The surface that this binder covered on its target, a DUF1572 domain-containing protein from Paenibacillaceae, was a largely helical face with exposed tyrosines, histidines and lysines, bordered by polar loops.

Target sequence: MTSTLFTTYQSAVKTRLEEMKRTAEAAIGQLEDSALAWAPEPGSNSITVIVKHMSGNMISRWTEPFTTDGEKPDRNRDAEFIHEELDRAALLDRWEHGWSLFLGQIAALREEQLLTEITIKGRSVTVIEAIEKSLYHNAYHIGQIIYIAKQYRKDQWVSLS

Starting sequence of the 63-residue minibinder: DDDDDDDDDDEIVRSMMAFGEAMLETDDLNDDEKERLREHIEEFRNGNDEAFFEFMRFMDSIF

Computed backbone of the complex, before any changes:
Amino acid sequence: MTSTLFTTYQSAVKTRLEEMKRTAEAAIGQLEDSALAWAPEPGSNSITVIVKHMSGNMISRWTEPFTTDGEKPDRNRDAEFIHEELDRAALLDRWEHGWSLFLGQIAALREEQLLTEITIKGRSVTVIEAIEKSLYHNAYHIGQIIYIAKQYRKDQWVSLS
Amino acid sequence: DDDDDDDDDDEIVRSMMAFGEAMLETDDLNDDEKERLREHIEEFRNGNDEAFFEFMRFMDSIF
């Protein structure tokens, strides 16, 4: 039997994640394909880079999180921040892959797992803390995506709110 | 409506800087990372033209 508190929490997390995902997609949807590789300043990261990083992070954290470290030994984080020739469909496939793993873990979550400890970068954290950190991580980088999209569109930007 | 767009930009930047400030209070960063984060936040507060982009690059390196 699952408490109302838990089902409310699970639903709230799912709702927040889906809203964040849609907001980022609406920002990306205002952009032509060439804008996805654009950076607002020399040395800045493009939306392509940020999507690669968010996907790599979500895949790493939420693949087999109860039995493997949340920082996978085969993850190449540095490669996430290097330009890669990706068309829009390939980029969004990576985006969807990361989100499907994270949302899938939220959907499969059981109440007794919230305080279970898992390992990220060799350090013990509770599942609920790991979820909160991933929420923060995604929120921050979605803010980056929106900011970059606005900088590119300037007067052509259509408010998302 | 142009005012709405300007407000959105300011709010995004403020939220991202506030996130950086909040990370100074966690145990997730080592002392060196915290000191570097403080420097980027302070450069932004001092009106450095490139400070926000340097802040974002630093955040990407640790986050």

Every structure and outcome described here came from computation, and none from a binding measurement.

The binder's first and third helices lay against the target's Tyr136, Tyr140 and Tyr147. Its Asp9 and Asp28 formed salt bridges with target Lys150 and Lys133, while its C-terminal end reached Asn45, His53, Arg77, His137 and Gln144. Each step made substitutions in the binder, working from the baseline, the best design up to that point.

## Step 1: positions 16 and 53

M16S+F53G shortened binder Met16, which lay against target Tyr140 and Gln144, and Phe53, which covered target Pro40 and Glu41. The variant scored far below the baseline, with no reliable placement on the target. Lost nonpolar surface or glycine's tendency to loosen a helix could have been responsible.

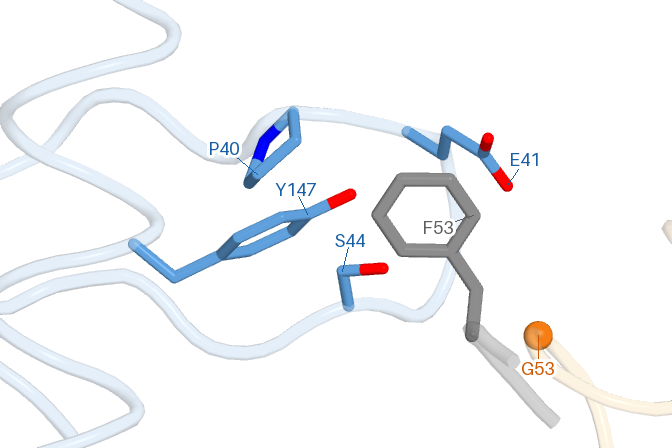
F53G near target Pro40, Glu41, Ser44 and Tyr147, with the old side chain gray, the new one orange and target residues blue. Each close-up shows one of several predicted models, with close polar atoms joined by dashes; a bond that most other predictions lack is treated as absent in the text.

## Step 2: positions 5 and 60

D5E+D60Y changed two binder aspartates. Asp5 hydrogen-bonded through its backbone to target Lys150; Asp60 bonded to target Asn45 and Gln144, touched Phe81 and reached Arg77 through its backbone. The predicted effect was strongly negative, and the complex became uncertain. A bulky ring may have disrupted the polar network at 60, though D5E was not tested separately.

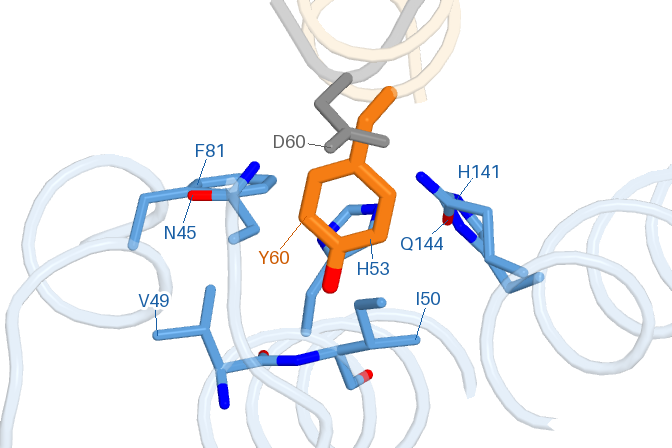
D60Y, overlaid on the earlier pose, near target Asn45, His53, Phe81 and Gln144.

## Step 3: position 28

D28T replaced the binder loop residue that formed a salt bridge with target Lys133. This alone was predicted to weaken binding greatly, leaving no trustworthy pose. Threonine is uncharged, so the starting design probably depended on that ion pair, or on the loop shape aspartate supported.

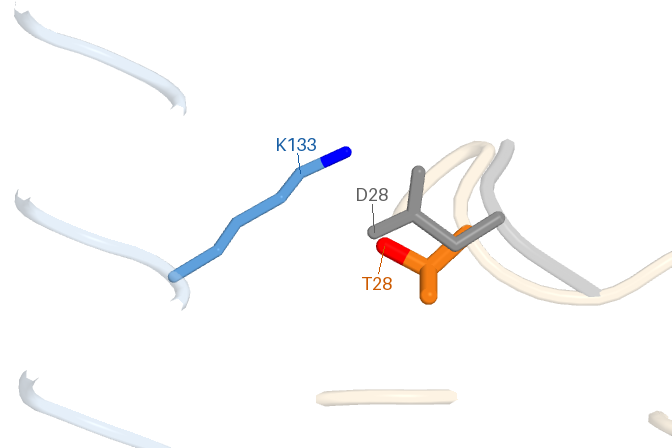
D28T, overlaid on the earlier pose, beside target Lys133.

## Step 4: positions 16 and 53

M16L+F53L put leucine in place of the binder methionine on target Tyr140 and Gln144 and the phenylalanine on Pro40 and Glu41. The pair underperformed badly in silico and could not be placed with confidence. Both positions stayed hydrophobic, which suggested that shape mattered at one or both.

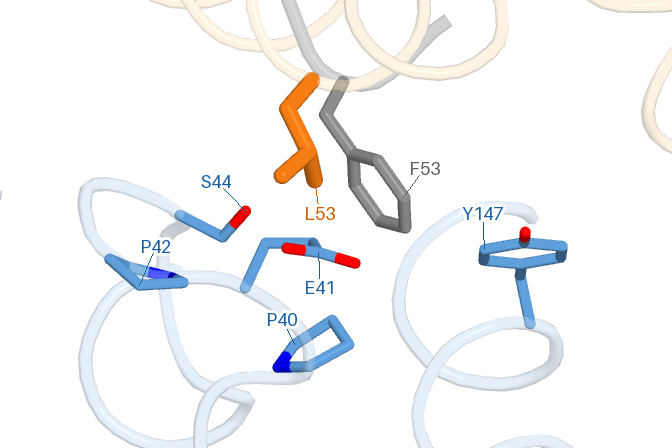
F53L, overlaid on the earlier pose, near target Pro40, Glu41 and Tyr147.

## Step 5: positions 9, 52 and 61

D9K+F52Y+S61Y altered binder Asp9, paired with target Lys150; Phe52, resting on target Tyr147; and Ser61, whose backbone bonded to target Arg77. The result was far inferior by the score, with no settled binding mode. Repulsion between the new lysine and Lys150 was plausible, but either tyrosine could also have interfered.

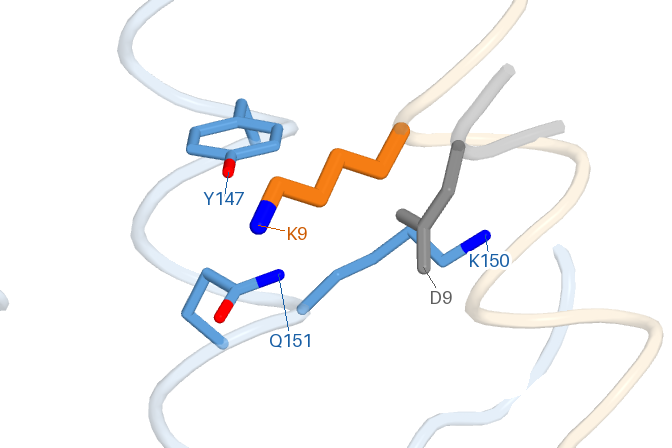
D9K, overlaid on the earlier pose, near target Tyr147, Lys150 and Gln151.

## Step 6: positions 60 and 63

D60A+F63L changed binder Asp60, the partner of target Asn45 and Gln144, and the terminal Phe63, which nestled against target Tyr136, His137 and Tyr140 and made backbone hydrogen bonds to His53 and His137. Binding was predicted to weaken sharply, and the pose was unreliable. Alanine could not supply aspartate's side-chain hydrogen bonds, although the smaller terminal residue may have contributed too.

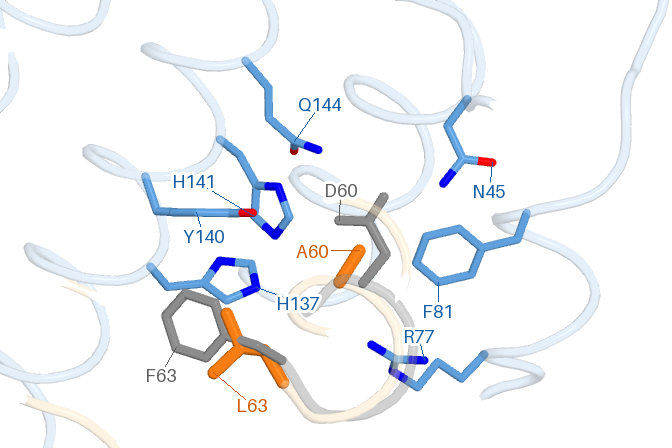
D60A+F63L, overlaid on the earlier pose, near target Asn45, His137, Tyr140 and Gln144.

## Step 7: position 19

F19A removed a ring from the binder's first helix that had leaned on target Tyr136 and Tyr140. The variant scored far above the baseline and replaced it.

Ala19 still touched Tyr140, while binder Met16 gained contact with target Gly143, and binder Arg57 met and hydrogen-bonded to target Ser44. The phenylalanine had probably crowded the tyrosines, and a methyl group may have let the helices settle better.

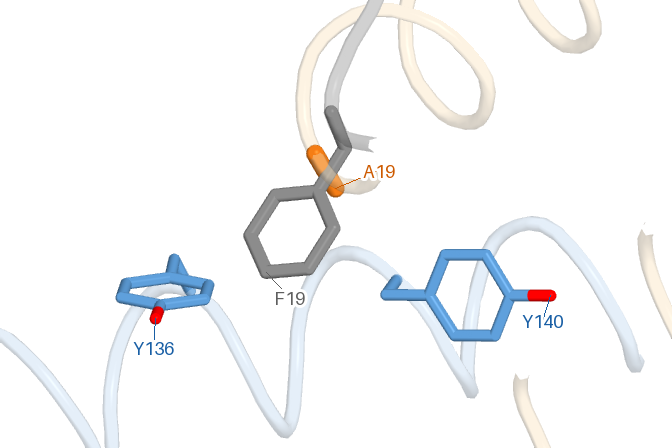
F19A beside target Tyr136 and Tyr140.

## Step 8: positions 60 and 63

D60S+F63I substituted the binder aspartate bonded to target Asn45 and Gln144 and the phenylalanine lying on Tyr136, His137 and Tyr140. It fell far below the new baseline by the score, without a dependable pose. Serine may have been too short to keep both bonds, or branched isoleucine may have fitted the aromatic site poorly.

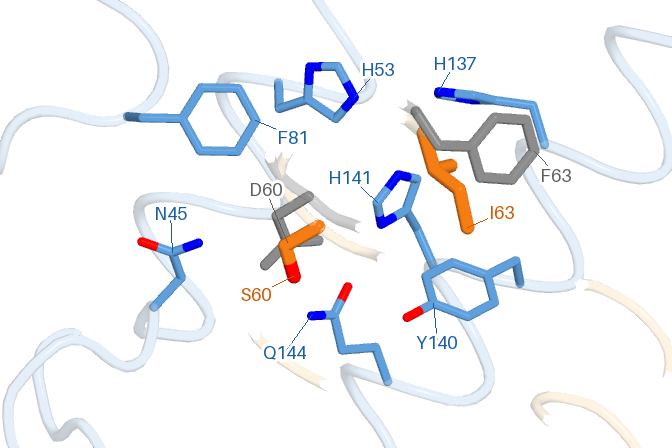
D60S+F63I, overlaid on the earlier pose, near target Asn45, His53, His137 and Gln144.

## Step 9: positions 57, 59 and 60

R57H+M59F+D60E reworked the binder's third helix. Arg57 had paired with target Glu41 and contacted Gly43 and Ser44, Met59 had lain on Tyr140, and Asp60 had bonded to Asn45 and Gln144. The predicted effect was heavily negative, and no convincing complex emerged. Keeping the charge at 60 was not enough in this combination; glutamate's extra length, the lost arginine and the added ring were all possible causes.

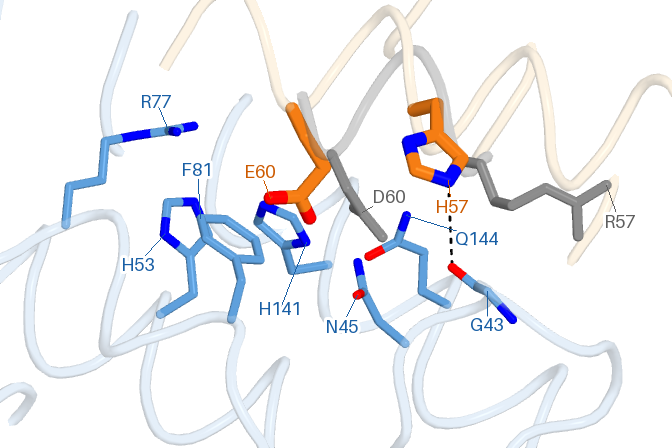
R57H+D60E near target Gly43, Asn45, Arg77 and Gln144.

## Step 10: positions 9, 55 and 60

D9Y+F55Y+D60Y installed tyrosines at binder Asp9, paired with target Lys150; Phe55, against target Tyr140; and Asp60, bonded to Asn45 and Gln144. This design greatly underperformed the baseline in silico, its position on the target unresolved. It shared D60Y with step 2, making that substitution a suspect without isolating it.

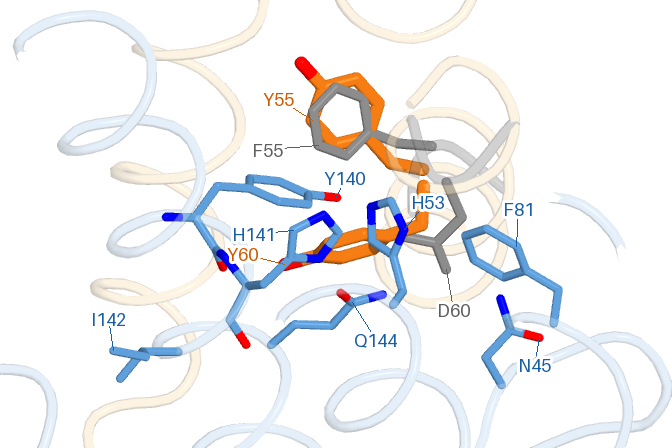
F55Y+D60Y, overlaid on the earlier pose, near target Asn45, Tyr140 and Gln144.

## Step 11: positions 8 and 13

D8E+V13K lengthened binder Asp8, which hydrogen-bonded to target Ser159, and Val13, which touched target Tyr147. The pair was predicted to strengthen binding and was carried forward.

Glu8 kept the Ser159 bond, formed a salt bridge with target Lys150, and bonded to Trp157 and the backbone of Leu160. Lys13 stayed against Tyr147, while binder Arg57 lost hold of target Ser44. Glutamate's longer reach was the likeliest explanation, though lysine may also have helped by stabilizing the acidic helix.

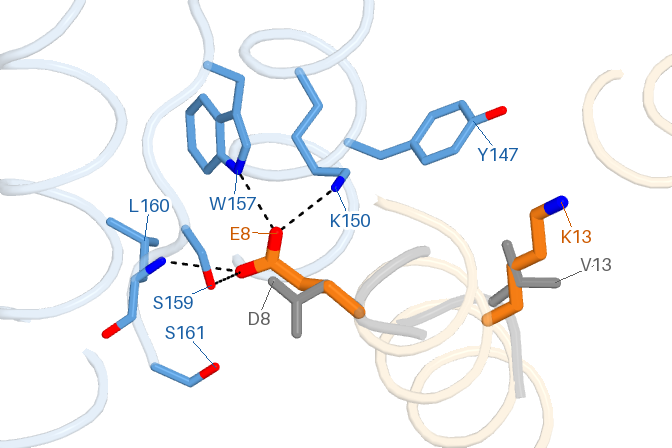
D8E+V13K near target Tyr147, Lys150, Trp157, Ser159 and Leu160.

## Step 12: positions 8, 28 and 52

E8S+D28G+F52E replaced the binder acids paired with target Lys150 and Lys133, along with the phenylalanine on Tyr147. The variant was markedly inferior by the score and had no credible pose. It gave up both ion pairs and put a charge at a nonpolar contact, any of which could have mattered; step 3 had already shown position 28 to be sensitive.

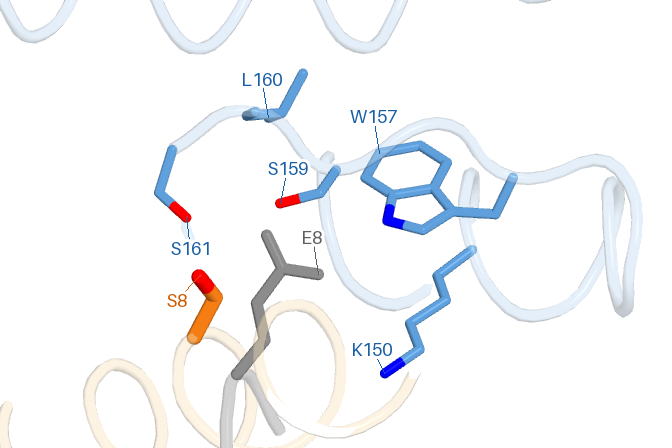
E8S near target Lys150, Trp157, Ser159 and Leu160.

## Step 13: position 63

F63L, this time alone, replaced the binder ring lying on target Tyr136, His137 and Tyr140. It scored about level with the baseline and was not kept.

Leu63 touched His137, Tyr140 and His141, and its backbone bonded to Arg77 instead of His53 and His137. The site apparently accepted a sizable aliphatic group. That cast more suspicion on D60A in step 6, although the baseline had since changed.

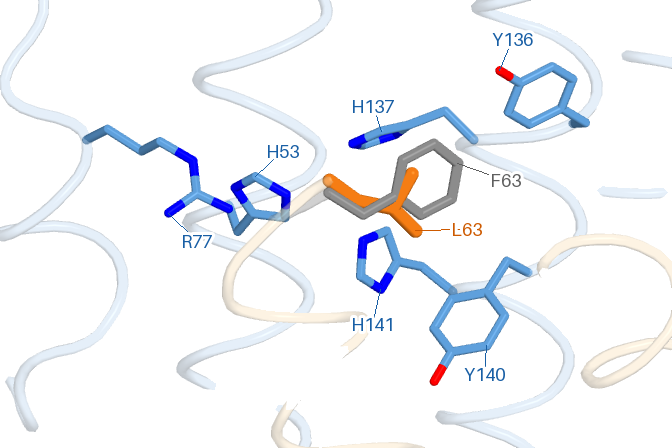
F63L near target Arg77, Tyr136, His137, Tyr140 and His141.

## Step 14: positions 55 and 63

F55A+F63M removed two binder rings that both touched target Tyr140, with Phe63 also reaching Tyr136 and His137. The predicted effect was negative.

Ala55 made no lasting target contact. Met63 kept His137 and Tyr140 but lost Tyr136 and the backbone bond to His53. Binder Arg57 gained interactions with target Glu41 and Ser44, which did not compensate. Thinner coverage of the tyrosines probably cost the design, with neither substitution singled out.

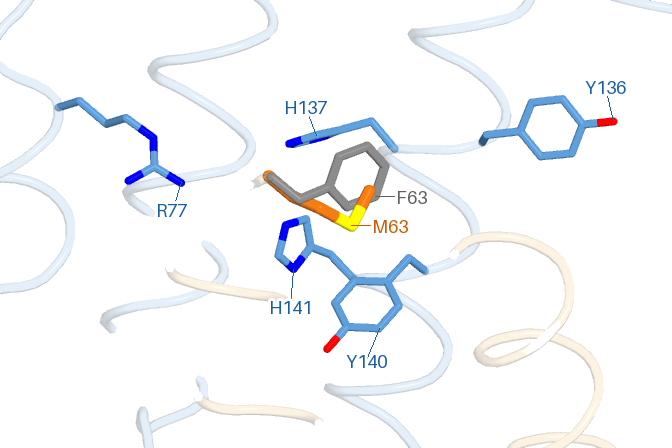
F63M near target Tyr136, His137 and Tyr140.

## Step 15: position 62

I62P changed a residue at the end of the binder's third helix that only grazed target Arg77. Predicted binding weakened drastically, and the placement became unreliable. Proline lacks a backbone amide hydrogen and restricts the chain, so it probably distorted the turn that presented binder Asp60 and Phe63.

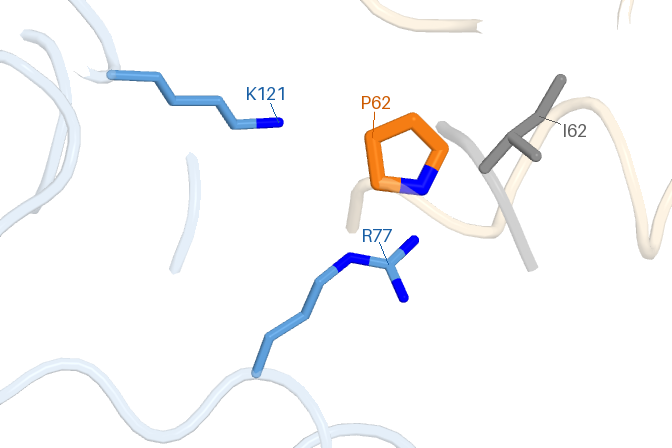
I62P, overlaid on the earlier pose, near target Arg77 and Lys121.

## Step 16: positions 9, 23 and 53

D9M+M23L+F53K changed binder Asp9, paired with target Lys150; Met23, which had no consistent target contact; and Phe53, against target Pro40, Glu41 and Tyr147. The combination outperformed the baseline in silico and took its place.

Met9 lay along Tyr147 and Lys150, Leu23 stayed out of steady contact, and Lys53 formed a salt bridge with Glu41. Binder Arg57 no longer touched target Gly43. With binder Glu8 already pairing with Lys150, position 9 may have been free to add nonpolar contact, while Lys53 complemented an acidic loop. Their separate contributions remained unknown.

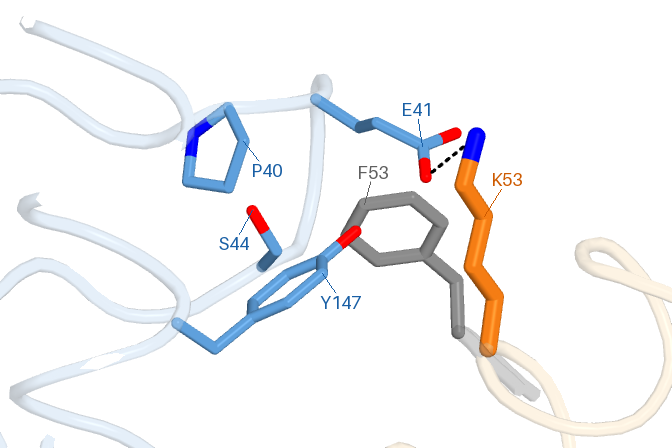
F53K near target Pro40, Glu41, Ser44 and Tyr147.

## Step 17: position 62

I62E put an acid at the binder position that brushed target Arg77. The variant was inferior by the score. Glu62 remained just as marginal a partner for Arg77 and formed no salt bridge, so the contacts did not explain the decline.

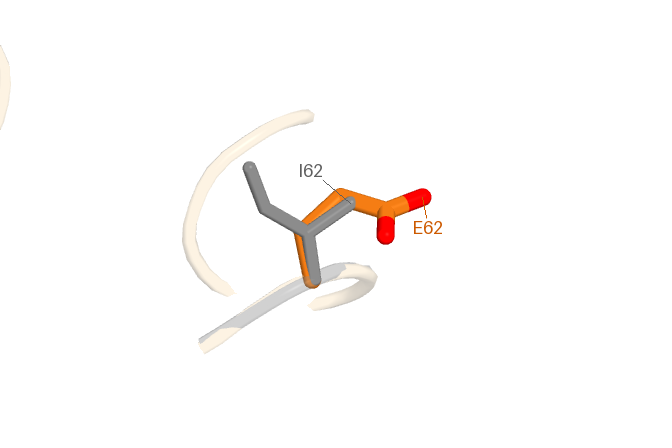
I62E, with no target residue near enough to be drawn.

## Step 18: positions 9, 16 and 60

M9F+M16Y+D60Q altered binder Met9, on target Tyr147 and Lys150; Met16, on Tyr140, Gly143 and Gln144; and Asp60, bonded to Asn45 and Gln144. It scored well below the baseline, a large drop that left the binding mode undetermined. Rigid rings may have crowded sites suited to flexible methionines, and glutamine changed both length and charge at 60.

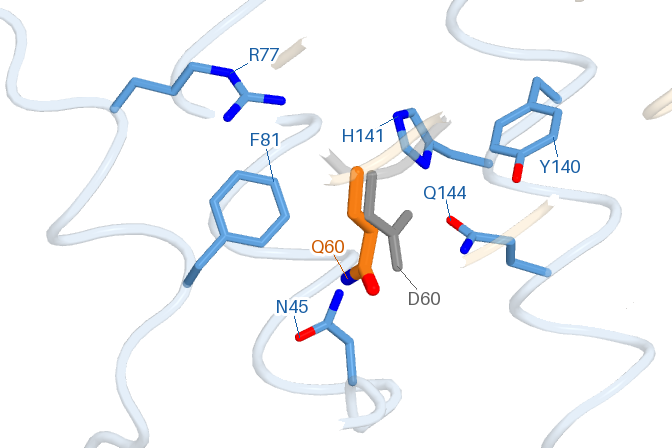
D60Q, overlaid on the earlier pose, near target Asn45, Arg77 and Gln144.

## Step 19: position 15

S15M extended a binder residue that scarcely reached target Ala139. Predicted binding was essentially unchanged, and the baseline stood. Met15 rested on Ala139, and the backbone of binder Asp27 gained a hydrogen bond to target Arg123, but these apparently peripheral contacts brought no clear benefit.

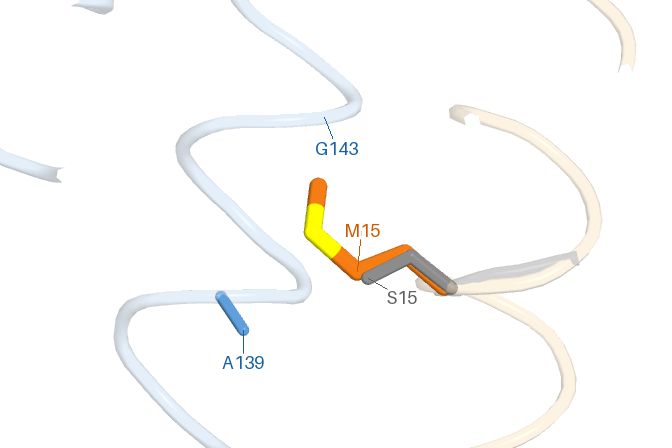
S15M near target Ala139 and Gly143.

## The final design and the target's preferences

The best design came from step 16 and carried D8E+D9M+V13K+F19A+M23L+F53K. It scored far above the start, and its interface was predicted with confidence.

Final sequence: DDDDDDDEMDEIKRSMMAAGEALLETDDLNDDEKERLREHIEEFRNGNDEAFKEFMRFMDSIF

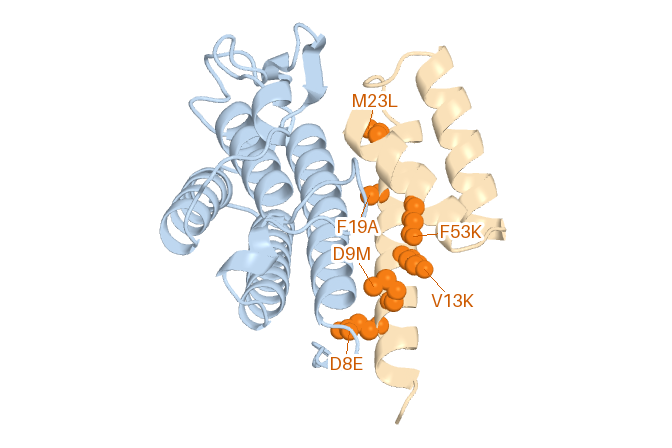
The whole final complex, with the target pale blue, the binder pale orange and side chains differing from the start as orange spheres.

The predictions favored closely fitted nonpolar coverage of the target's tyrosines. Binder Met16, Ala19, Phe55, Met59 and Phe63 surrounded Tyr140; Met9, Phe52 and Met56 covered Tyr147; and Ile12 lay on Gly143 and Ile146. A small side chain at 19 was the only gain traced to a single substitution. Position 63 suited a sizable hydrophobe, with leucine about equal to phenylalanine.

Around that core, the predictions favored complementary polar groups on the binder: a long acid at 8 for target Lys150 and the Trp157 loop, aspartate at 28 for Lys133, lysine at 53 for Glu41, and aspartate at 60 for Asn45 and Gln144. Glu8 and Lys53 each arrived with other substitutions. Every variant that replaced Asp60 or Met16 fared much worse, though neither was ever changed alone.

The predictions argued against a bulky ring at binder position 19, losing the acid at 28, proline or glutamate at 62, and giving up the rings at 55 and 63 together.